User: The target is heat shock protein HspQ from a Pelagibacteraceae bacterium.

Target sequence: MNEKQAKFSIGDIVKHKYFNFRGVIYDVDFEFNNSEEWYRSIPKDVRPRKDQPFYHLLAENNEITYEAYVSEQNLITDNSGEPVQHPLIKEVFSKKKGSVYYKRSN

Starting minibinder: RRRFRRIRYRDKRIGGFIVRDAYQSEEGRLVLVLSDSDDDDAPVILAFYDEETGRLKLGSGFNMTLAEFLKAFREEFEQ

Every structure and binding outcome discussed here is a computational prediction, not a measurement.

Does R2K+F77L weaken predicted binding?

Reply: No, binding looks unaffected, so the starting design remains the parent sequence. Binder Phe77, in the helix, lies against target Arg40 through Pro43, while leucine finds no lasting contact. Binder Lys2 grazes target Arg40, whereas arginine rests on target Glu37. The lost contacts appear dispensable here.

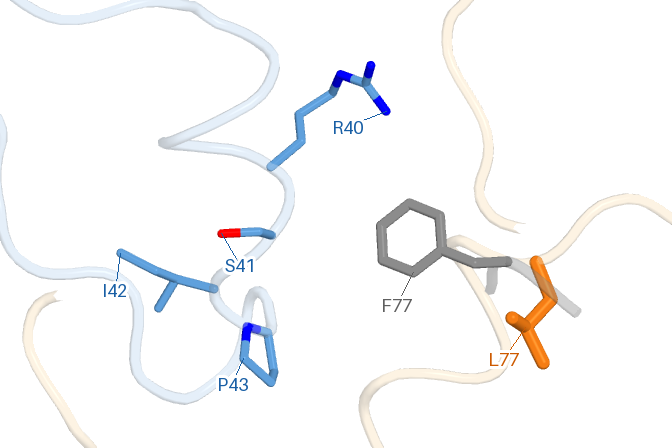
F77L is shown near target Arg40 through Pro43, with the old side chain gray, the new one orange and target residues blue. The close-ups each come from a single predicted structure, whose polar contacts are dashed; some don't hold up in repeat predictions, and the text doesn't count them.

User: Is the R29Y+F77Y candidate worse at binding than the parent sequence?

Reply: No, it is predicted to be equivalent, and the parent stays. Binder position 29 trades a salt bridge with target Glu37 for a hydrogen bond and packing. Binder Tyr77 replaces phenylalanine's packing with hydrogen bonds to target Arg47 and the Arg40 backbone. These exchanges may roughly balance.

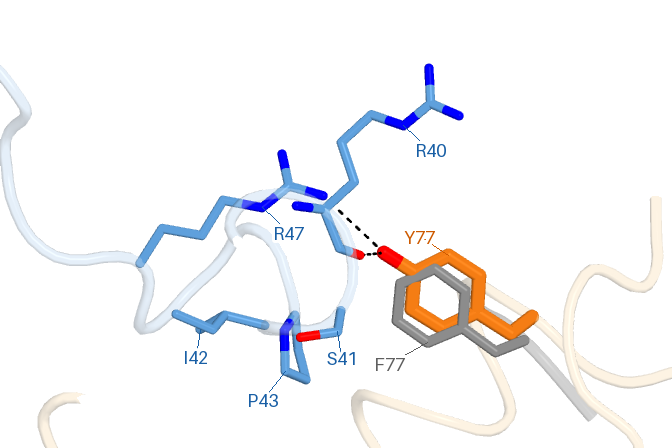
F77Y is shown with target Arg40 through Pro43 and Arg47.

User: What does R55M+G59N do to binding?

Reply: It strengthens predicted binding, and both changes enter the parent sequence. Binder Gly59, in a strand, hardly reaches target Trp38 and Tyr69, but asparagine settles against both rings. Binder Met55 brushes target Glu67, where arginine has no stable contact, and binder Ser60 gains hydrogen bonds to target His16 and Tyr69. Filling the space beside the rings plausibly helps, though neither change is tested alone.

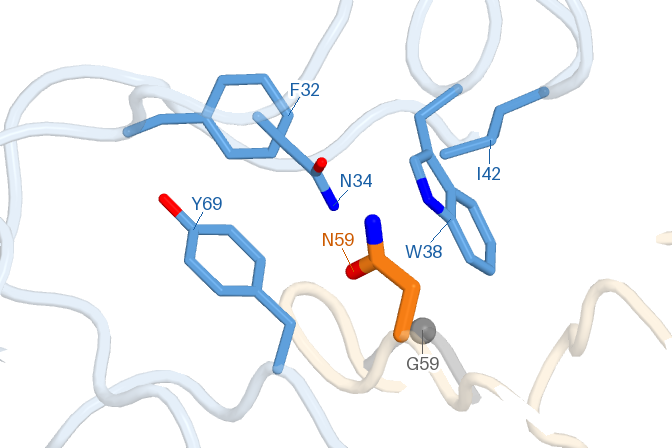
G59N is shown among target Asn34, Trp38, Ile42 and Tyr69.

User: Does E27L+D36E weaken binding?

Reply: No, it greatly strengthens modelled binding, and both loop changes are carried forward. Binder Glu27 forms a salt bridge with target Arg40 but also sits beside the negative Glu37. Leucine gives up the bridge and keeps the packing without the repulsion. Binder Glu36 retains aspartate's contact with target Phe19 and hydrogen bond to the Asn20 backbone, and its longer side chain also lies against Asn20. Charge relief and extra reach may both contribute.

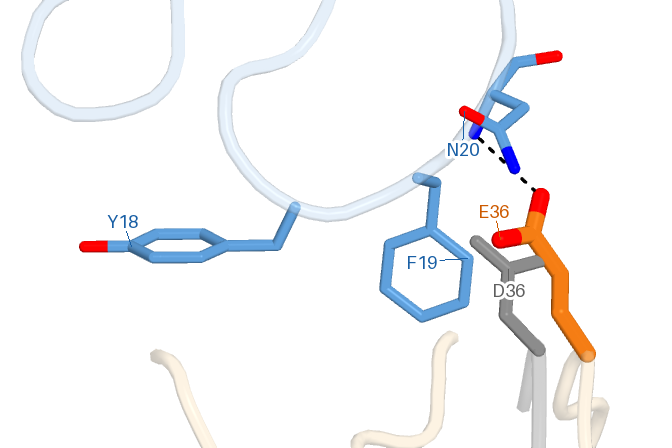
D36E is shown beside target Tyr18, Phe19 and Asn20.

User: Is I14L+L56M a poorer binder than the parent sequence?

Reply: Yes, it is predicted to be worse and is dropped. Binder position 14 has no lasting target contact with either residue. Binder Met56, like leucine, rests on target Tyr66 and pairs its backbone with Glu67. These contacts do not explain the decline.

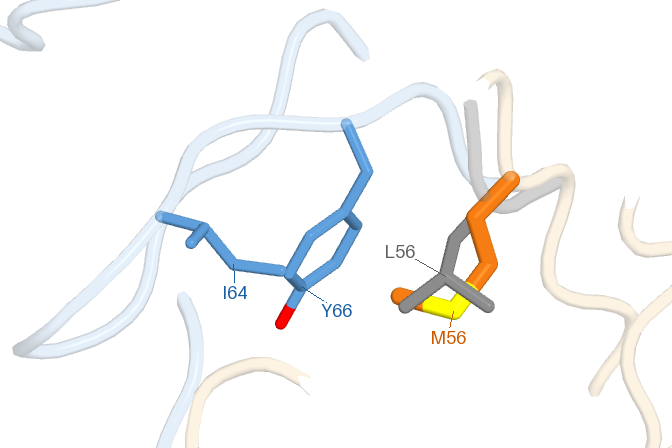
L56M is shown near target Ile64 and Tyr66.

User: What effect does N59V+A72T have?

Reply: It weakens computed binding, so the parent stays. Binder Asn59 hydrogen-bonds to target Trp38 and touches both Trp38 and Tyr69, whereas valine keeps only the Trp38 packing. Binder Thr72 meets target Asp45 and Val46, in place of alanine's Pro43 and Val46. Losing the polar amide may matter, but the helix change could too.

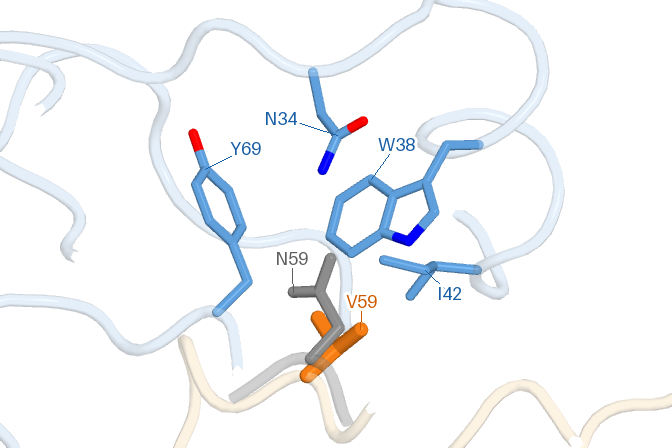
N59V is shown with target Asn34, Trp38, Ile42 and Tyr69.

User: Does Y23H+N59I weaken binding?

Reply: Yes, predicted binding falls sharply, and neither change is kept. Binder Tyr23 lies against target Ser41 and hydrogen-bonds to its backbone, which the shorter histidine no longer does. Binder Ile59 still touches target Trp38 and Tyr69, but cannot make asparagine's side-chain hydrogen bond. Packing alone may be a poor substitute for these polar contacts.

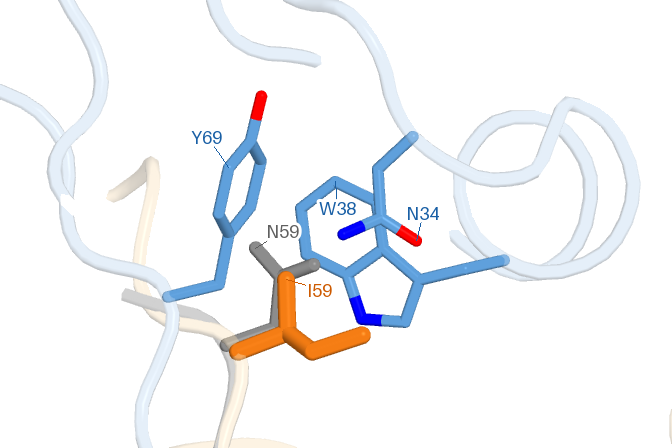
N59I is shown beside target Asn34, Trp38 and Tyr69.

User: Is the G15N+F77V candidate worse than the parent sequence?

Reply: Yes, it is predicted to bind far worse and is set aside. Binder Asn15 sits more firmly against target Ile64 than glycine does, while binder Val77 loses phenylalanine's hold on target Ser41, Ile42 and Pro43. The earlier F77L candidate tolerates a similar loss, so that alone is an unconvincing cause. The loop may need glycine's flexibility, or valine may suit the helix poorly.

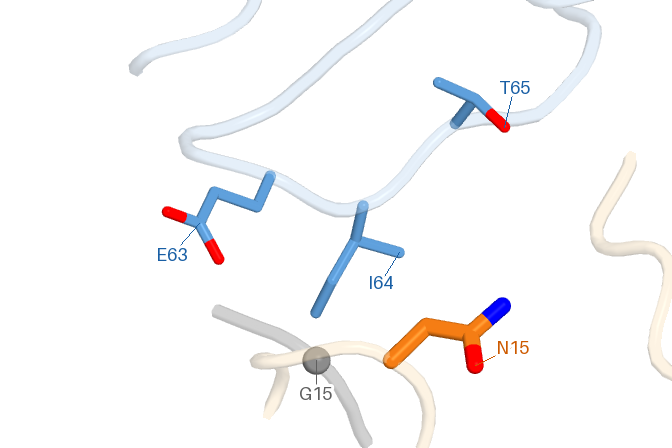
G15N is shown near target Glu63, Ile64 and Thr65.

User: What does R13F+G61D do to binding?

Reply: It greatly weakens modelled binding, and the parent stands. Binder Phe13 loses arginine's faint contact with target Glu63. Binder Gly61 bonds to target Ser71 through its backbone, and aspartate adds contact with target Pro48 and hydrogen bonds to Ser71 and Asn74. However, the binder shifts, and its Tyr23 loses the bond to target Ser41. A side chain at position 61 may not fit the original arrangement.

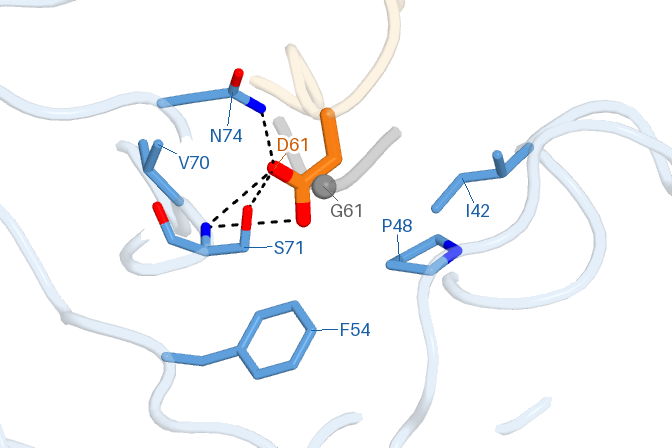
G61D is shown among target Pro48, Phe54, Ser71 and Asn74.

User: Does L56V+S60N weaken binding?

Reply: Yes, by a large predicted margin, so it is discarded. Binder Val56 loses leucine's packing against target Tyr66 and backbone pairing with Glu67. Binder Asn60 still bonds to target Tyr69, Ser71 and Asn74, but lacks serine's bond to His16 and contact with Val70. Both changes lie in the strand that pairs with the target, and either could disturb that fit.

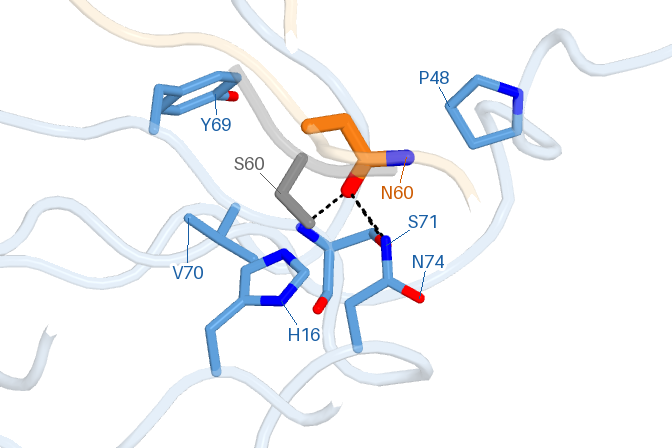
S60N is shown with target His16, Tyr69, Val70, Ser71 and Asn74.

User: Does the F4M+G16L candidate bind less well than the parent sequence?

Reply: Yes, it is computed to be worse and is not kept. Binder Phe4 rests on target Ser41, which methionine only skims. Binder Leu16 makes fuller contact with target Asn61 and Glu63 than glycine does, but a greasy side chain may be a poor match for those polar neighbors.

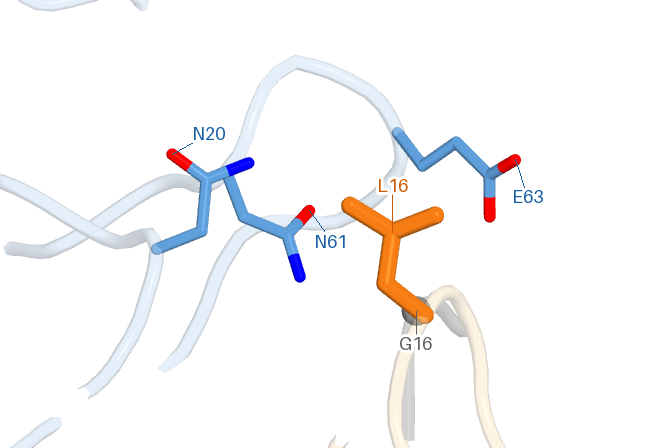
G16L is shown near target Asn20, Asn61 and Glu63.

User: How does R2K+F48L affect binding?

Reply: It weakens predicted binding severely, leaving the parent in place. Binder Lys2 loses arginine's contact with target Arg40, along with its proximity to like charges. Binder Leu48 keeps phenylalanine's contact with target Trp38 but not Glu37. Elsewhere, packing against target Phe21 and Tyr66 disappears. R2K is tolerated in an earlier pair, which casts suspicion on Leu48 without isolating it.

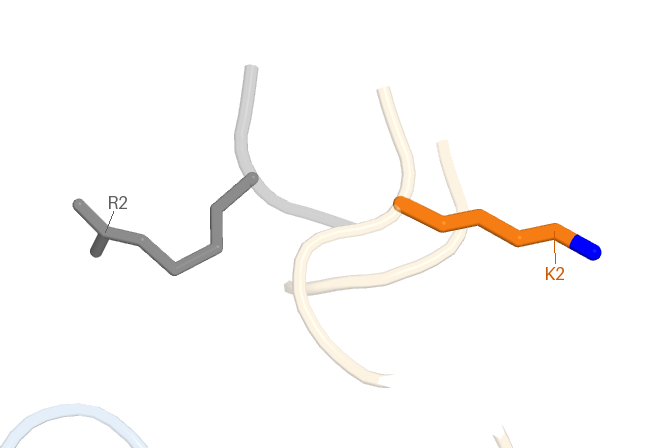
R2K is shown with the old binder laid onto the new pose and no target residue close enough to draw.

User: Does L27D+N59F weaken binding?

Reply: Yes, in the prediction it does, and the parent stays. Binder Asp27 puts a negative charge back beside target Glu37. Binder Phe59 reaches beyond target Trp38 and Tyr69 to Ile42, Pro48 and Phe54, but forfeits the hydrogen bond to Trp38. Binder Tyr23 and Ser25 also lose hydrogen bonds. The broader packing apparently fails to offset these costs.

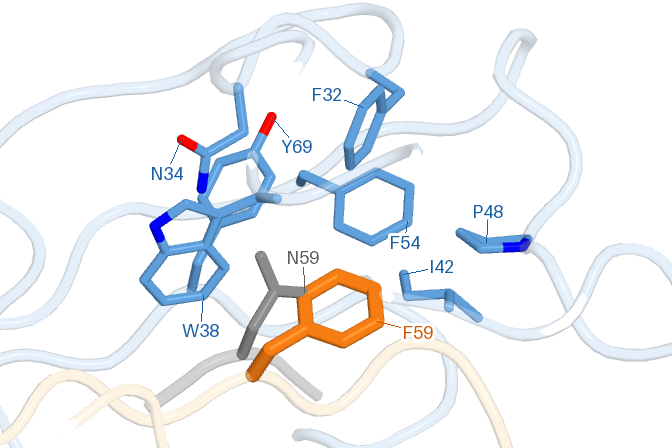
N59F is shown among target Trp38, Ile42, Pro48, Phe54 and Tyr69.

User: Is F4R+G28D worse at binding than the parent sequence?

Reply: No, it is modelled as equivalent, so the parent is retained. Binder Arg4 gives up phenylalanine's contact with target Ser41 and just grazes Arg40. Binder position 28 has no persistent contact as glycine or aspartate. Neither position seems central to the interface.

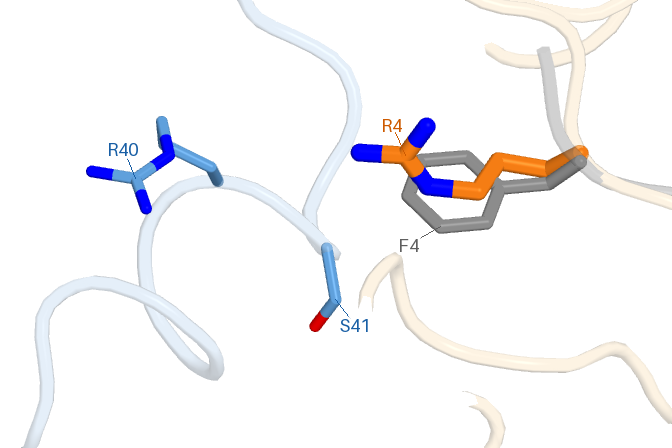
F4R is shown beside target Arg40 and Ser41.

User: What does L27D+E36M do to binding?

Reply: It greatly weakens predicted binding and is dropped. Binder Asp27 again replaces leucine's packing with a like charge near target Glu37. Binder Met36 still lies against target Phe19 and Asn20, but loses glutamate's hydrogen bond to the Asn20 backbone. Both repulsion and the missing bond are plausible causes.

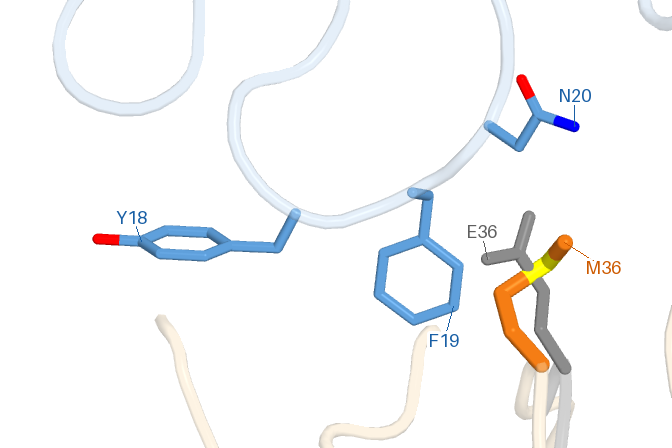
E36M is shown with target Tyr18, Phe19 and Asn20.

User: Does L58V+R74E weaken binding?

Reply: No, computed binding holds steady, and the parent is unchanged. Binder Val58 loses leucine's reach to target Phe21, yet still touches Tyr66 and Ala68 and pairs with the Glu67 and Tyr69 backbones. Binder position 74 has no lasting contact with either charge. The intact strand pairing may explain the tolerance.

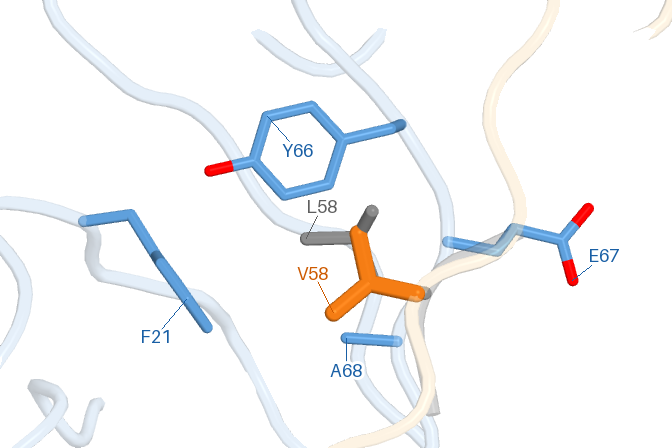
L58V is shown near target Phe21, Tyr66, Glu67 and Ala68.

User: Is the S25T+F48T candidate worse than the parent sequence?

Reply: No, it is predicted to bind better and becomes the parent sequence. Binder Thr25 keeps serine's hydrogen bond and packing with target Glu37 and, with an extra methyl group, also meets Ser41. Binder Thr48 stays against target Trp38 but loses Glu37. Leu48 shows that same pattern in a much worse candidate, so those contacts do not explain the difference, and neither threonine can take sole credit.

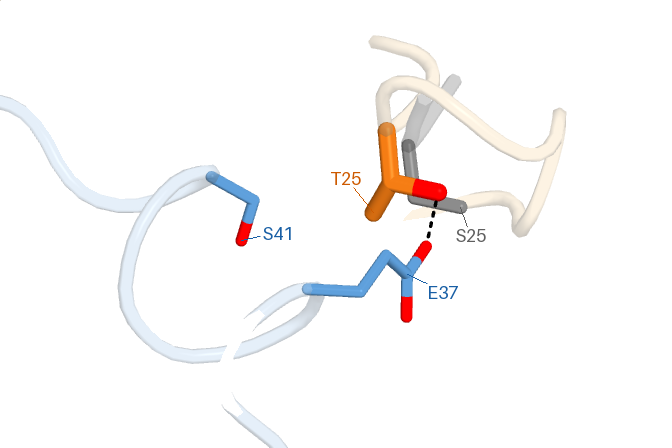
S25T is shown beside target Glu37 and Ser41.

User: Which design is best overall, and what does this target want from a binder?

Reply: The best carries S25T+E27L+D36E+F48T+R55M+G59N. It is predicted to bind far better than the start, with a confidently modelled interface.

Final sequence: RRRFRRIRYRDKRIGGFIVRDAYQTELGRLVLVLSESDDDDAPVILATYDEETGMLKLNSGFNMTLAEFLKAFREEFEQ

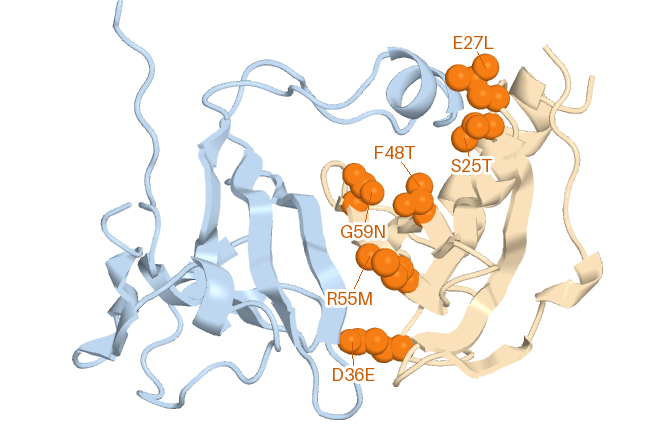
The whole final complex is shown with the target pale blue, the binder pale orange and side chains that differ from the start as orange spheres.

The predictions favor a binder strand paired with target Glu67 through Ser71. Along it, they favor leucine at 56 and leucine or valine at 58 against target Tyr66, then a small polar serine at 60. At binder position 59, asparagine combines packing against target Trp38 with a hydrogen bond, made to target Asn34 in the final design.

Around target Glu37, Trp38 and Ser41, the favored binder residues are hydrogen-bonding Tyr23 and Thr25, uncharged Leu27 and compact Thr48. Binder Glu36 supplies reach and a hydrogen bond at target Asn20, while the binder helix covers target Pro43.

The predictions disfavor a negative charge at binder position 27, hydrophobic replacements at 36 or 59, and side chains in place of loop glycines 15, 16 and 61, even when these add contacts. Because every change comes paired with another, each single-position preference remains an inference.